The target is an XRE family transcriptional regulator from Lactococcus.

Target sequence: MTKTKLQIMREKKGLTVEQLVDKMFEEDVSKNVNFYLKIRLINKKLINLLENKVDPELGEHLIKHSYEEFAQALGCSVDELVEE

Starting antibody Fv, with heavy (HC) and light (LC) chains each numbered sequentially: VH: QVQLVQSGAEVKKPGASVKVSCKASGYTFTDNPMHWVRQAPGQGLEWVGWIDPDNGRTFYAQKFRGRVTMTRDTSISTAYMELSRLRSDDTAVYYCARELDPSDSYSPLLNPWGRGTLVTVSS VL: QAVLTQPPSVSGAPGQRVTISCTGSSSNIGAGFGVHWYQQLPGTAPKLLIYENNNRPSGVPDRFSGSKSGTSASLAITGLQAEDEADYYCQSGDAIRKGPVFGGGTQLTVL

A model of the two together, with the target as the first chain:
Amino acid sequence: MTKTKLQIMREKKGLTVEQLVDKMFEEDVSKNVNFYLKIRLINKKLINLLENKVDPELGEHLIKHSYEEFAQALGCSVDELVEE
Amino acid sequence: QVQLVQSGAEVKKPGASVKVSCKASGYTFTDNPMHWVRQAPGQGLEWVGWIDPDNGRTFYAQKFRGRVTMTRDTSISTAYMELSRLRSDDTAVYYCARELDPSDSYSPLLNPWGRGTLVTVSS
Amino acid sequence: QAVLTQPPSVSGAPGQRVTISCTGSSSNIGAGFGVHWYQQLPGTAPKLLIYENNNRPSGVPDRFSGSKSGTSASLAITGLQAEDEADYYCQSGDAIRKGPVFGGGTQLTVL
């Protein structure tokens, strides 16, 4: 099975999916524990869906926004992450 | 009684900066995040960001990143929002709102709200 | 562009029932974030009306109620009174935007 560009780049940077999600939040928010735990779980699920070519049913605009966030966290361009 | 008292109305020119204050009383200021939400005349509510007063950490809506700075002074229980490089579409009422910490909520719950600070940006 | 979709206006006569819809998506209401409702009387700050879908804070009359199903939420107002004339906003958390998101607001007119 061919790995997606997102998975290849994440693994090249030495990050687990959880660690990529952690980088997307550069800050620890202790007062909002429940909200941020839920956000992290959803973004972890989103990354797993995208890496396995499963449609997350979010619409193109939100998916594009997510790839911009991944690119920022991974220190690369969106073009290096999206499938052709 | 929990109160959020905001600074008075401001008139600014395009390109200037504005700093709005929000003084909290009736609770321990450092216990709860403080949010900033704006409302342009005749428009809806738009979230700007929040600050954790305990440690000064902030989280800004994408639209405002690079132009907004949120700070606080715990010695006087006051939160601040500064918006730079103002333009006419930044004209709005700016509210501070305390986030309640309900253990069973997964959405930020905002209660109470300050009365708002009108910021007018005009040439 | 509001993230959550509300009708721009609704109207009803005194004593009647009105509902205000709030439509979200899989990144917010559909992800299981709770929905809060705020009432904004003319010239005033928003006031918490309903929290976590269907809970009323102390002092809010029981003729205000909320519900949530799927990606949508609804505010119902029964026994409509003149003082209910206000703007109403729904709010959820959002996992992609990483913060609270609001509806565009609904202006309620009492005829």

All structures and binding outcomes here are computed predictions, not experimental measurements.

## Design 1: HC 58, 99, 103 and 105

The HC replacements are T to R at position 58, E to R at 99, S to M at 103 and S to R at 105. Given these, the variant is expected to fall far short of the starting design in binding the target.

In the starting CDR-H3, the S103 backbone hydrogen-bonds to target N34, while E99 and S105 graze target N32 and N34, respectively. T58, in CDR-H2, has no lasting contact. The variant cannot be placed reliably on the target. Added positive charge may be responsible, but no single replacement can be blamed.

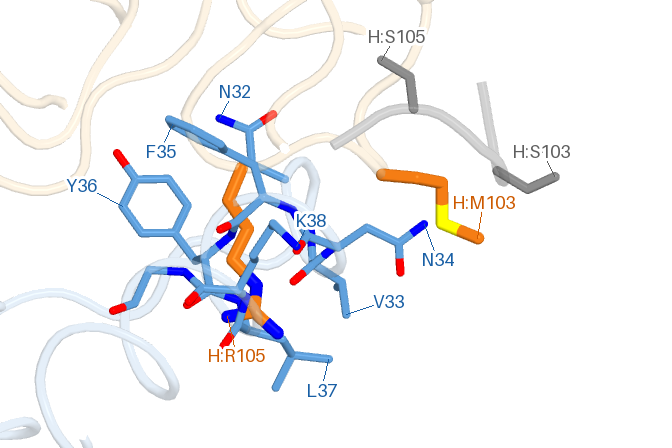
HC S to M at 103 and S to R at 105 are overlaid on the earlier pose near target N32, N34 and F35, with old side chains gray, new ones orange and target residues blue. These views use one predicted model apiece and draw its polar contacts as dashes; the description keeps to bonds found in a majority of the models.

## Design 2: HC 31, 52, 99 and 105

With HC D to R at position 31, D to G at 52, E to A at 99 and S to R at 105, the complex is likely much looser than with the starting design.

The original contacts are all light: HC D31 (CDR-H1) with target K31, HC D52 (CDR-H2) with target S30 and K31, and HC E99 and S105 as above. No dependable binding arrangement emerges. Removing acids and adding arginines plausibly makes this surface a poor partner for target K31.

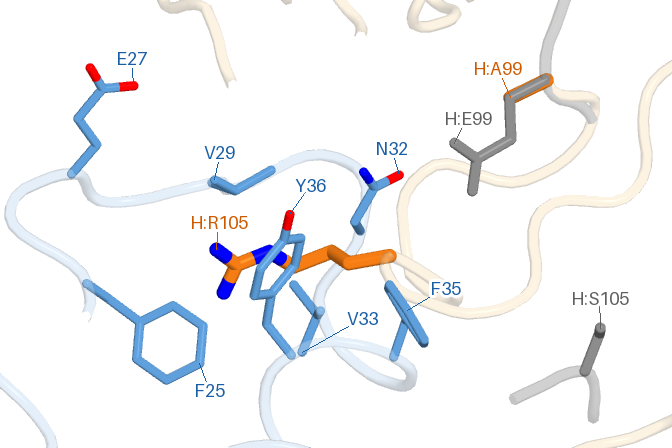
HC S to R at 105 and E to A at 99 are overlaid on the earlier pose near target N32, F35 and Y36.

## Design 3: LC 33

When LC F to D at position 33 is modeled, the complex is greatly destabilized relative to the starting design.

This CDR-L1 ring rests against F35, K38 and I42 on a target helix. With aspartate, the binder's placement becomes uncertain. A short, charged side chain probably cannot cover this largely nonpolar patch, even with a lysine nearby.

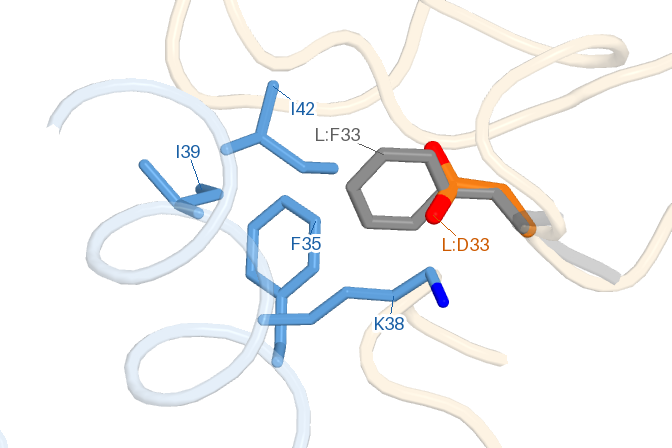
LC F to D at 33 is overlaid on the earlier pose beside target F35, K38, I39 and I42.

## Design 4: LC 33

In the variant with LC F to R at position 33, predicted binding is far weaker than in the starting design.

Arginine is long enough to reach the same helix, yet gives no reliable complex. Since both charges fare badly, the likely common cause is loss of the ring against target F35, K38 and I42.

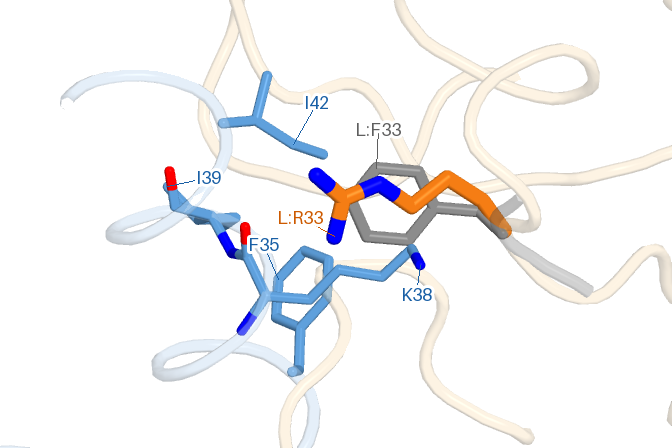
LC F to R at 33 is overlaid on the earlier pose beside target F35, K38, I39 and I42.

## Design 5: LC 98

Our model estimates that LC K to M at position 98 greatly boosts binding over the starting design.

The CDR-L3 lysine lies against target F25 and I39 and forms a salt bridge with target E69. Methionine gives up the bridge but packs against these residues and target M24. The site seems to prefer a flexible, nonpolar chain, which avoids the cost of stripping water from a charge. Elsewhere, framework residue HC Q62 gains packing against target H65 and E68 and a hydrogen bond to the H65 backbone. This becomes the best design so far.

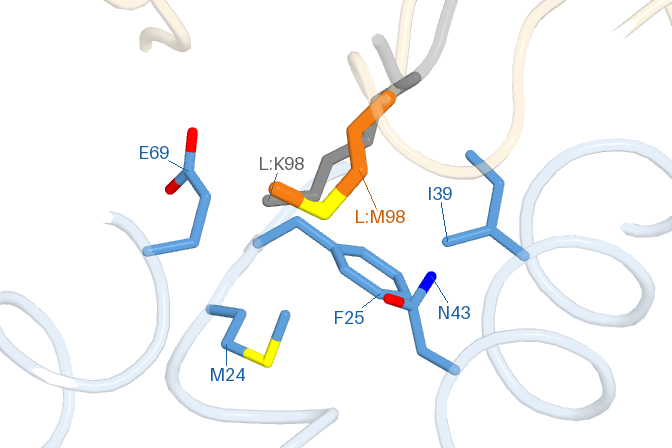
LC K to M at 98 is shown with target M24, F25, I39 and E69.

## Design 6: HC 107

Carrying HC S to D at position 107, the binder is predicted to attach far less firmly than the best design so far.

Neither side chain at this CDR-H3 position holds a consistent target contact, so direct contacts do not explain the loss. The binder adopts a different pose, perhaps because the new charge disturbs the loop.

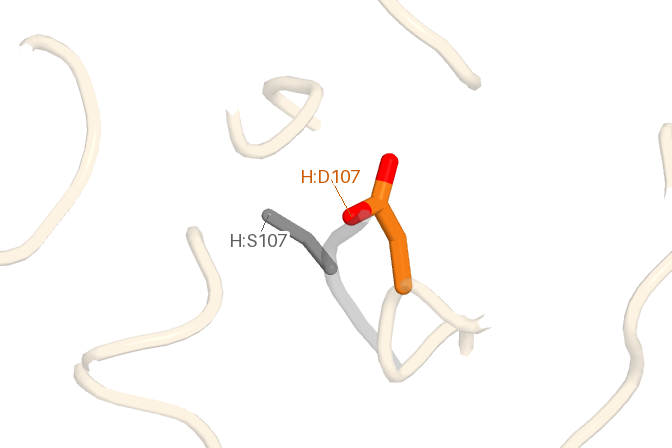
HC S to D at 107 is shown with the old binder overlaid on the new pose and no target residue close enough to draw.

## Design 7: HC 106

Given HC Y to D at position 106, the variant is expected to roughly equal the best design so far in binding.

The CDR-H3 tyrosine leans on target N34 and K38. Aspartate instead forms a salt bridge with target K45, in a different pose. The ion pair may offset the lost packing, but the replacement is not kept.

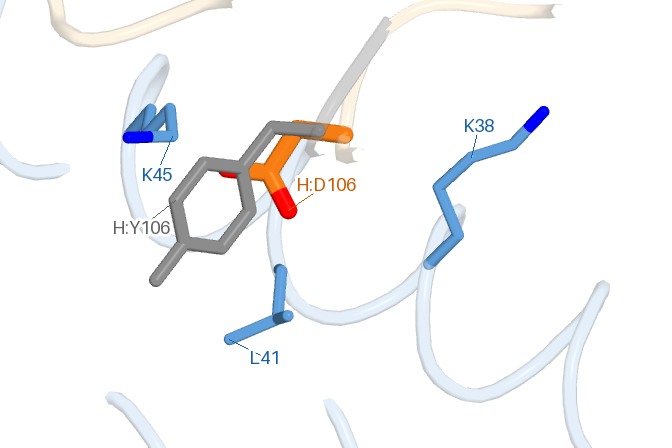
HC Y to D at 106 is shown near target K38, L41 and K45, with the old binder overlaid on the new pose.

## Design 8: LC 96

With LC I to S at position 96, the complex is likely much looser than with the best design so far.

This CDR-L3 isoleucine nestles against target L58, L62 and H65, and its backbone hydrogen-bonds to H65. Serine retains only the L62 contact, and the pose changes. It appears too small and polar for this leucine-lined patch.

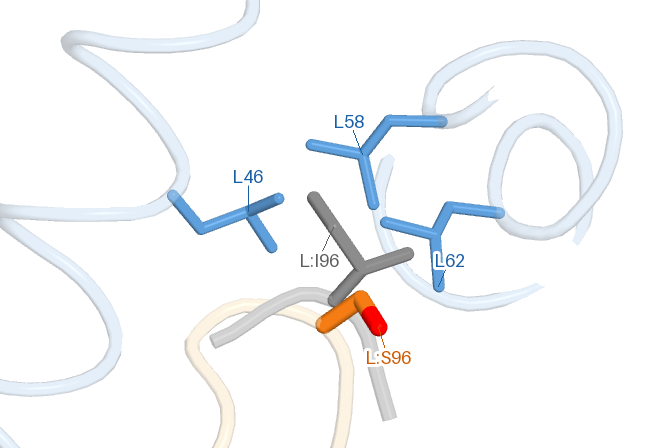
LC I to S at 96 is shown near target L46, L58 and L62, with the old binder overlaid on the new pose.

## Design 9: HC 54 and 106, LC 95 and 98

This design combines HC D to K at position 54 and Y to D at 106 with LC A to V at 95 and M to R at 98. When it is modeled, the complex is greatly destabilized relative to the best design so far.

Beforehand, HC D54 (CDR-H2) forms a salt bridge with target K31, and LC A95 (CDR-L3) touches target I42 while its backbone hydrogen-bonds to target N43. HC Y106 and LC M98 pack as described above. The variant has no trustworthy pose. Charge reversal beside target K31, crowding at LC 95 and a charge at LC 98 are all possible causes.

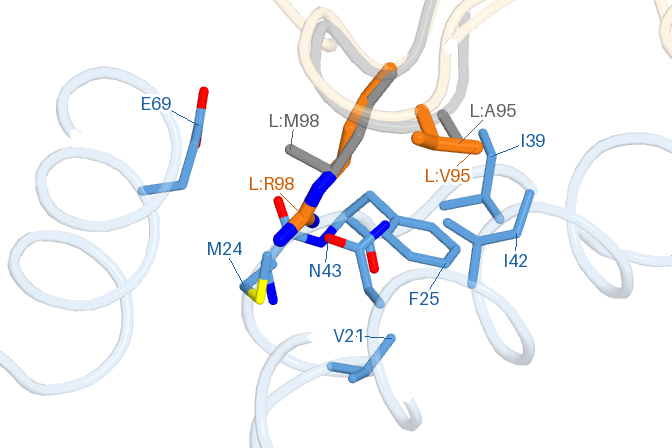
LC M to R at 98 and A to V at 95 are overlaid on the earlier pose near target M24, F25, I39, I42 and N43.

## Design 10: HC 106

In the variant with HC Y to N at position 106, predicted binding is stronger than in the best design so far.

Asparagine keeps the contact with target N34 and releases target K38. HC W50 gains packing against target V29, and the HC S105 backbone gains a hydrogen bond to target N32. Meanwhile, HC E99 loses its hydrogen bond to that residue, and LC F33 loses its packing against target I42. The benefit may come from a smaller, neutral residue letting its neighbors settle. HC N106 is carried forward with LC M98.

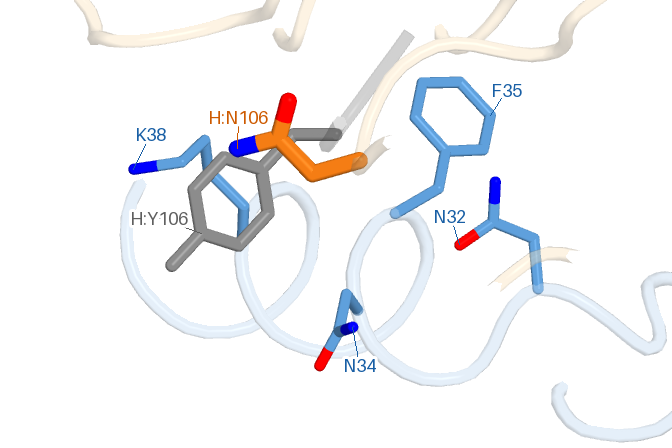
HC Y to N at 106 is shown with target N32, N34, F35 and K38.

## Design 11: LC 96

Our model estimates that LC I to F at position 96 sharply diminishes binding compared with the best design so far.

Phenylalanine keeps target L58 and reaches target L46, but leaves target L62 and H65. The pose shifts: although LC F33 regains target I42, HC W50 loses target V29 and S30, and HC F59 loses target F25. Nonpolar character alone seems insufficient, and the bulkier ring may push the binder out of register.

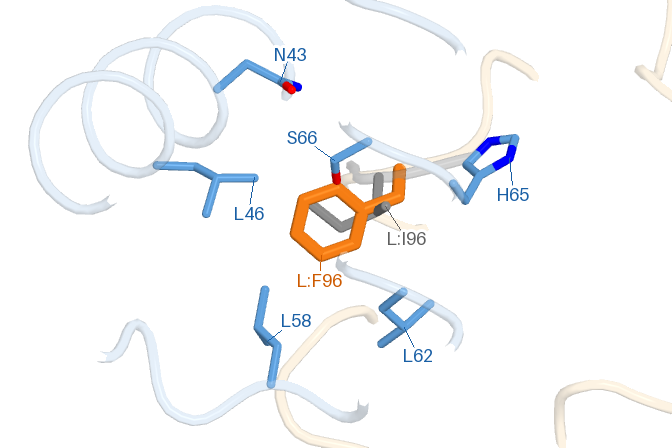
LC I to F at 96 is shown with target L46, L58, L62 and H65.

## Design 12: LC 98

Carrying LC M to K at position 98, the binder is predicted to attach far less firmly than the best design so far.

The restored lysine still lies against target F25 and I39. It trades methionine's other packing for salt bridges with target D28 and E69 and a hydrogen bond to the target M24 backbone. Some contacts return elsewhere, but HC F59 loses target F25, and HC Q62 loses target E68 and its bond to the target H65 backbone. As in design 5, ion pairs apparently do not repay the cost of a charge at this site.

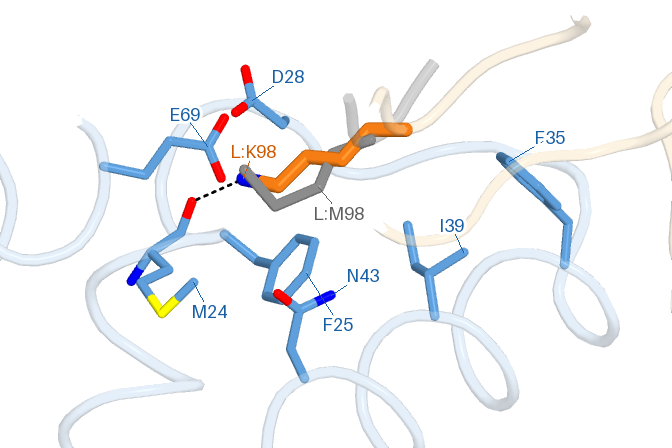
LC M to K at 98 is shown with target M24, F25, D28, I39 and E69.

## Design 13: LC 96

Given LC I to N at position 96, the variant is expected to fall far short of the best design so far in binding.

Asparagine is near isoleucine in size but offers a polar amide where target L58, L62 and H65 previously meet hydrocarbon. No reliable placement results. Together with serine and phenylalanine, this suggests that both shape and nonpolar character matter.

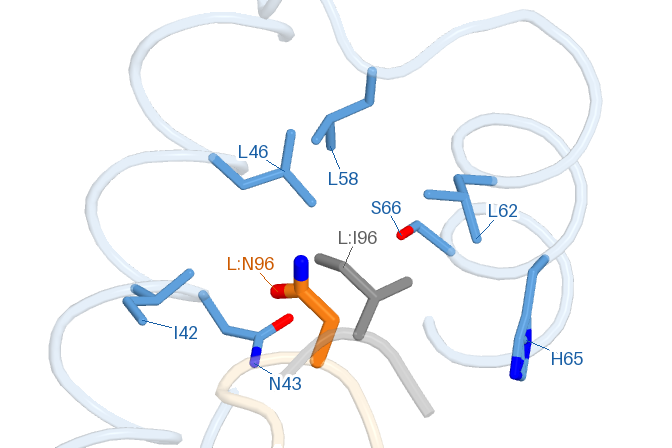
LC I to N at 96 is overlaid on the earlier pose near target L58, L62 and H65.

## Design 14: LC 97

With LC R to E at position 97, the complex is likely much looser than with the best design so far.

The CDR-L3 arginine rests against target H65, which glutamate only brushes. The HC S105 backbone also loses its hydrogen bond to target N32. Beyond the reduced packing, an acid may be unwelcome near the helix bearing target E68 and E69.

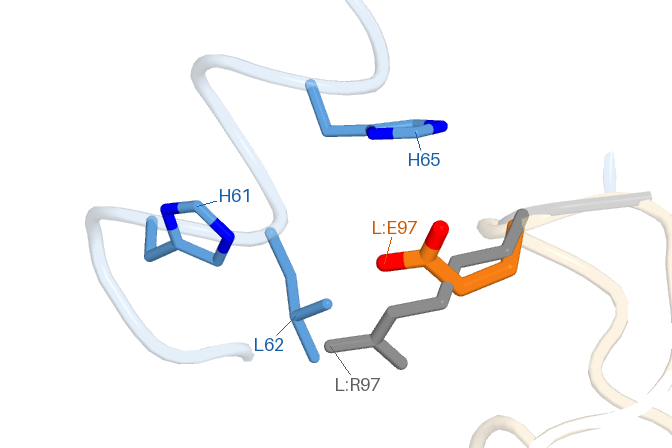
LC R to E at 97 is shown with target H61, L62 and H65.

## Design 15: HC 33, 57 and 107, LC 34

The replacements are HC P to S at position 33, R to K at 57 and S to T at 107, plus LC G to S at 34. When they are modeled, the complex is stabilized relative to the best design so far.

In CDR-H2, R57 packs against target D28 and V29 and forms a salt bridge with D28. Lysine instead lies against target E26 and hydrogen-bonds to the target D28 backbone. HC S33 (CDR-H1) only skims target K31, where proline packs. HC T107 adds a light touch on target F35 to that on N32, and LC 34 (CDR-L1) still has no stable contact.

Elsewhere, HC W50 gains packing and a hydrogen bond with target Y36. A backbone hydrogen bond from HC S103 to target N34 appears as that from HC S105 to target N32 goes. No replacement can be credited alone, and all four are carried forward.

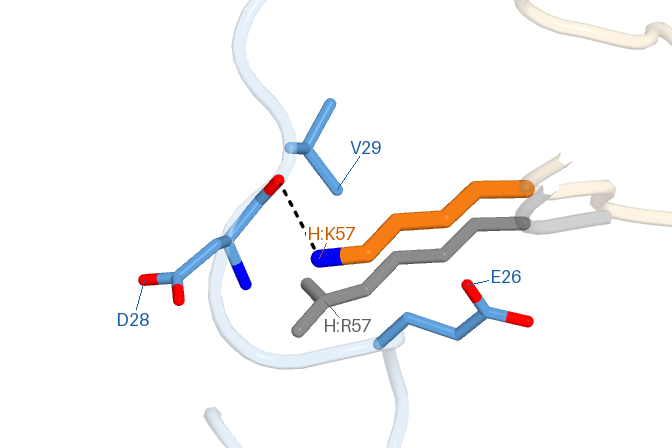
HC R to K at 57 is shown with target E26, D28 and V29.

## Design 16: LC 33, 94, 98 and 99

In the variant with LC F to E at position 33, D to L at 94, M to W at 98 and G to M at 99, predicted binding is far weaker than in the best design so far.

Beforehand, LC F33 covers target F35, K38, I39 and I42, and LC M98 sits against target M24, F25, I39 and E69. In CDR-L3, D94 and G99 graze target F35 and I39. The variant finds no convincing pose. An acid at LC 33 echoes design 3, though the extra bulk may also contribute.

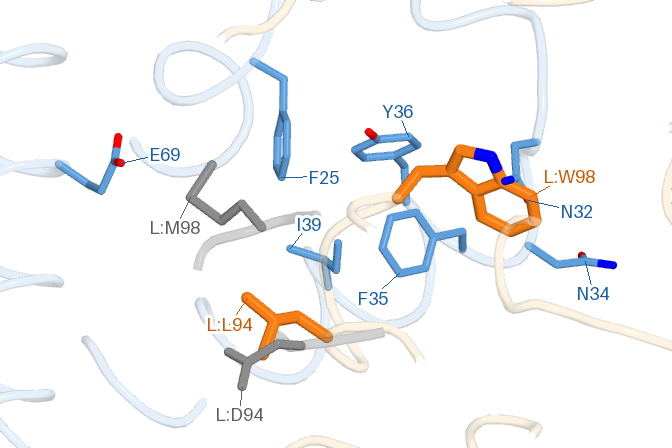
LC M to W at 98 and D to L at 94 are overlaid on the earlier pose near target F25, F35, I39 and E69.

## Design 17: LC 99

Our model estimates that LC G to I at position 99 leaves binding about level with the best design so far.

Glycine lightly touches target F35 and I39, and isoleucine brushes only F35. HC K57 gains packing with target D28, as does LC R97 with target L62. However, LC F33 loses target I39 and I42, and HC S103 loses its bond to target N34. These changes may cancel out, and glycine stays.

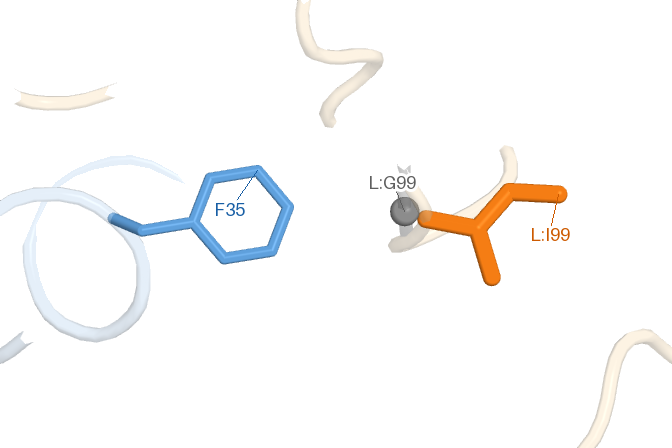
LC G to I at 99 is shown with target F35.

## Design 18: HC 107

Carrying HC T to N at position 107, the binder is predicted to attach far less firmly than the best design so far.

Threonine only skims target N32 and F35, which does not explain why the variant lacks a reliable pose. Aspartate, similar in shape to asparagine, also fares badly here, so CDR-H3 may need a small hydroxyl residue to hold its conformation.

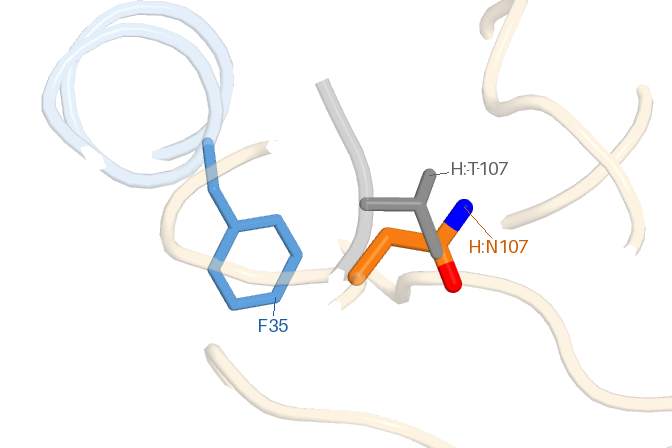
HC T to N at 107 is overlaid on the earlier pose beside target F35.

## What the predictions favor

Design 15 is the best overall, with far better predicted binding than the start. It carries HC S33, K57, N106 and T107, and LC S34 and M98.

Final sequence: VH: QVQLVQSGAEVKKPGASVKVSCKASGYTFTDNSMHWVRQAPGQGLEWVGWIDPDNGKTFYAQKFRGRVTMTRDTSISTAYMELSRLRSDDTAVYYCARELDPSDSNTPLLNPWGRGTLVTVSS VL: QAVLTQPPSVSGAPGQRVTISCTGSSSNIGAGFSVHWYQQLPGTAPKLLIYENNNRPSGVPDRFSGSKSGTSASLAITGLQAEDEADYYCQSGDAIRMGPVFGGGTQLTVL

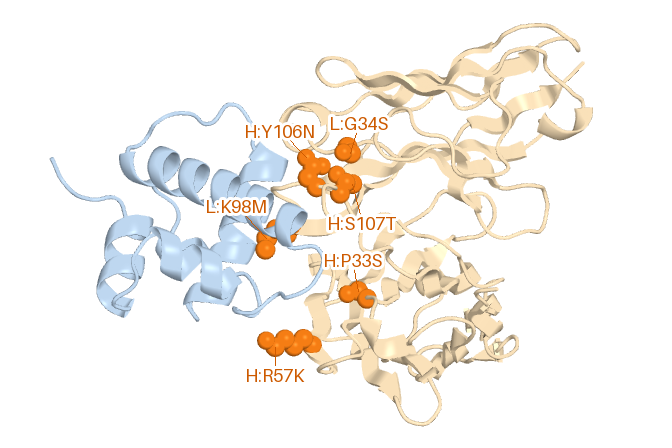
The whole final complex shows the target in pale blue, the binder in pale orange and side chains that differ from the start as orange spheres.

The predictions favor well-fitted nonpolar side chains on the LC. They call for phenylalanine at LC 33 against the target helix around F35 and K38, isoleucine at LC 96 against target L58, L62 and H65, and methionine at LC 98 against target M24, F25, I39 and E69. That methionine is the largest isolated gain. At LC 97, arginine is preferred to glutamate beside target H65.

On the HC, they favor asparagine at 106 and serine or threonine at 107. The final model also uses HC W50 against target V29 and Y36, HC D52 against target K31, HC E99 against target N32, and framework HC Q62 and R65 around target E69, although none of these is tested alone.

The predictions argue against charge at LC 33 or 98, even where a salt bridge is available, against polar or bulky aromatic residues at LC 96, and against aspartate or asparagine at HC 107. They also disfavor combinations that remove acids and add positive charge to the HC loops facing target K31 and N32.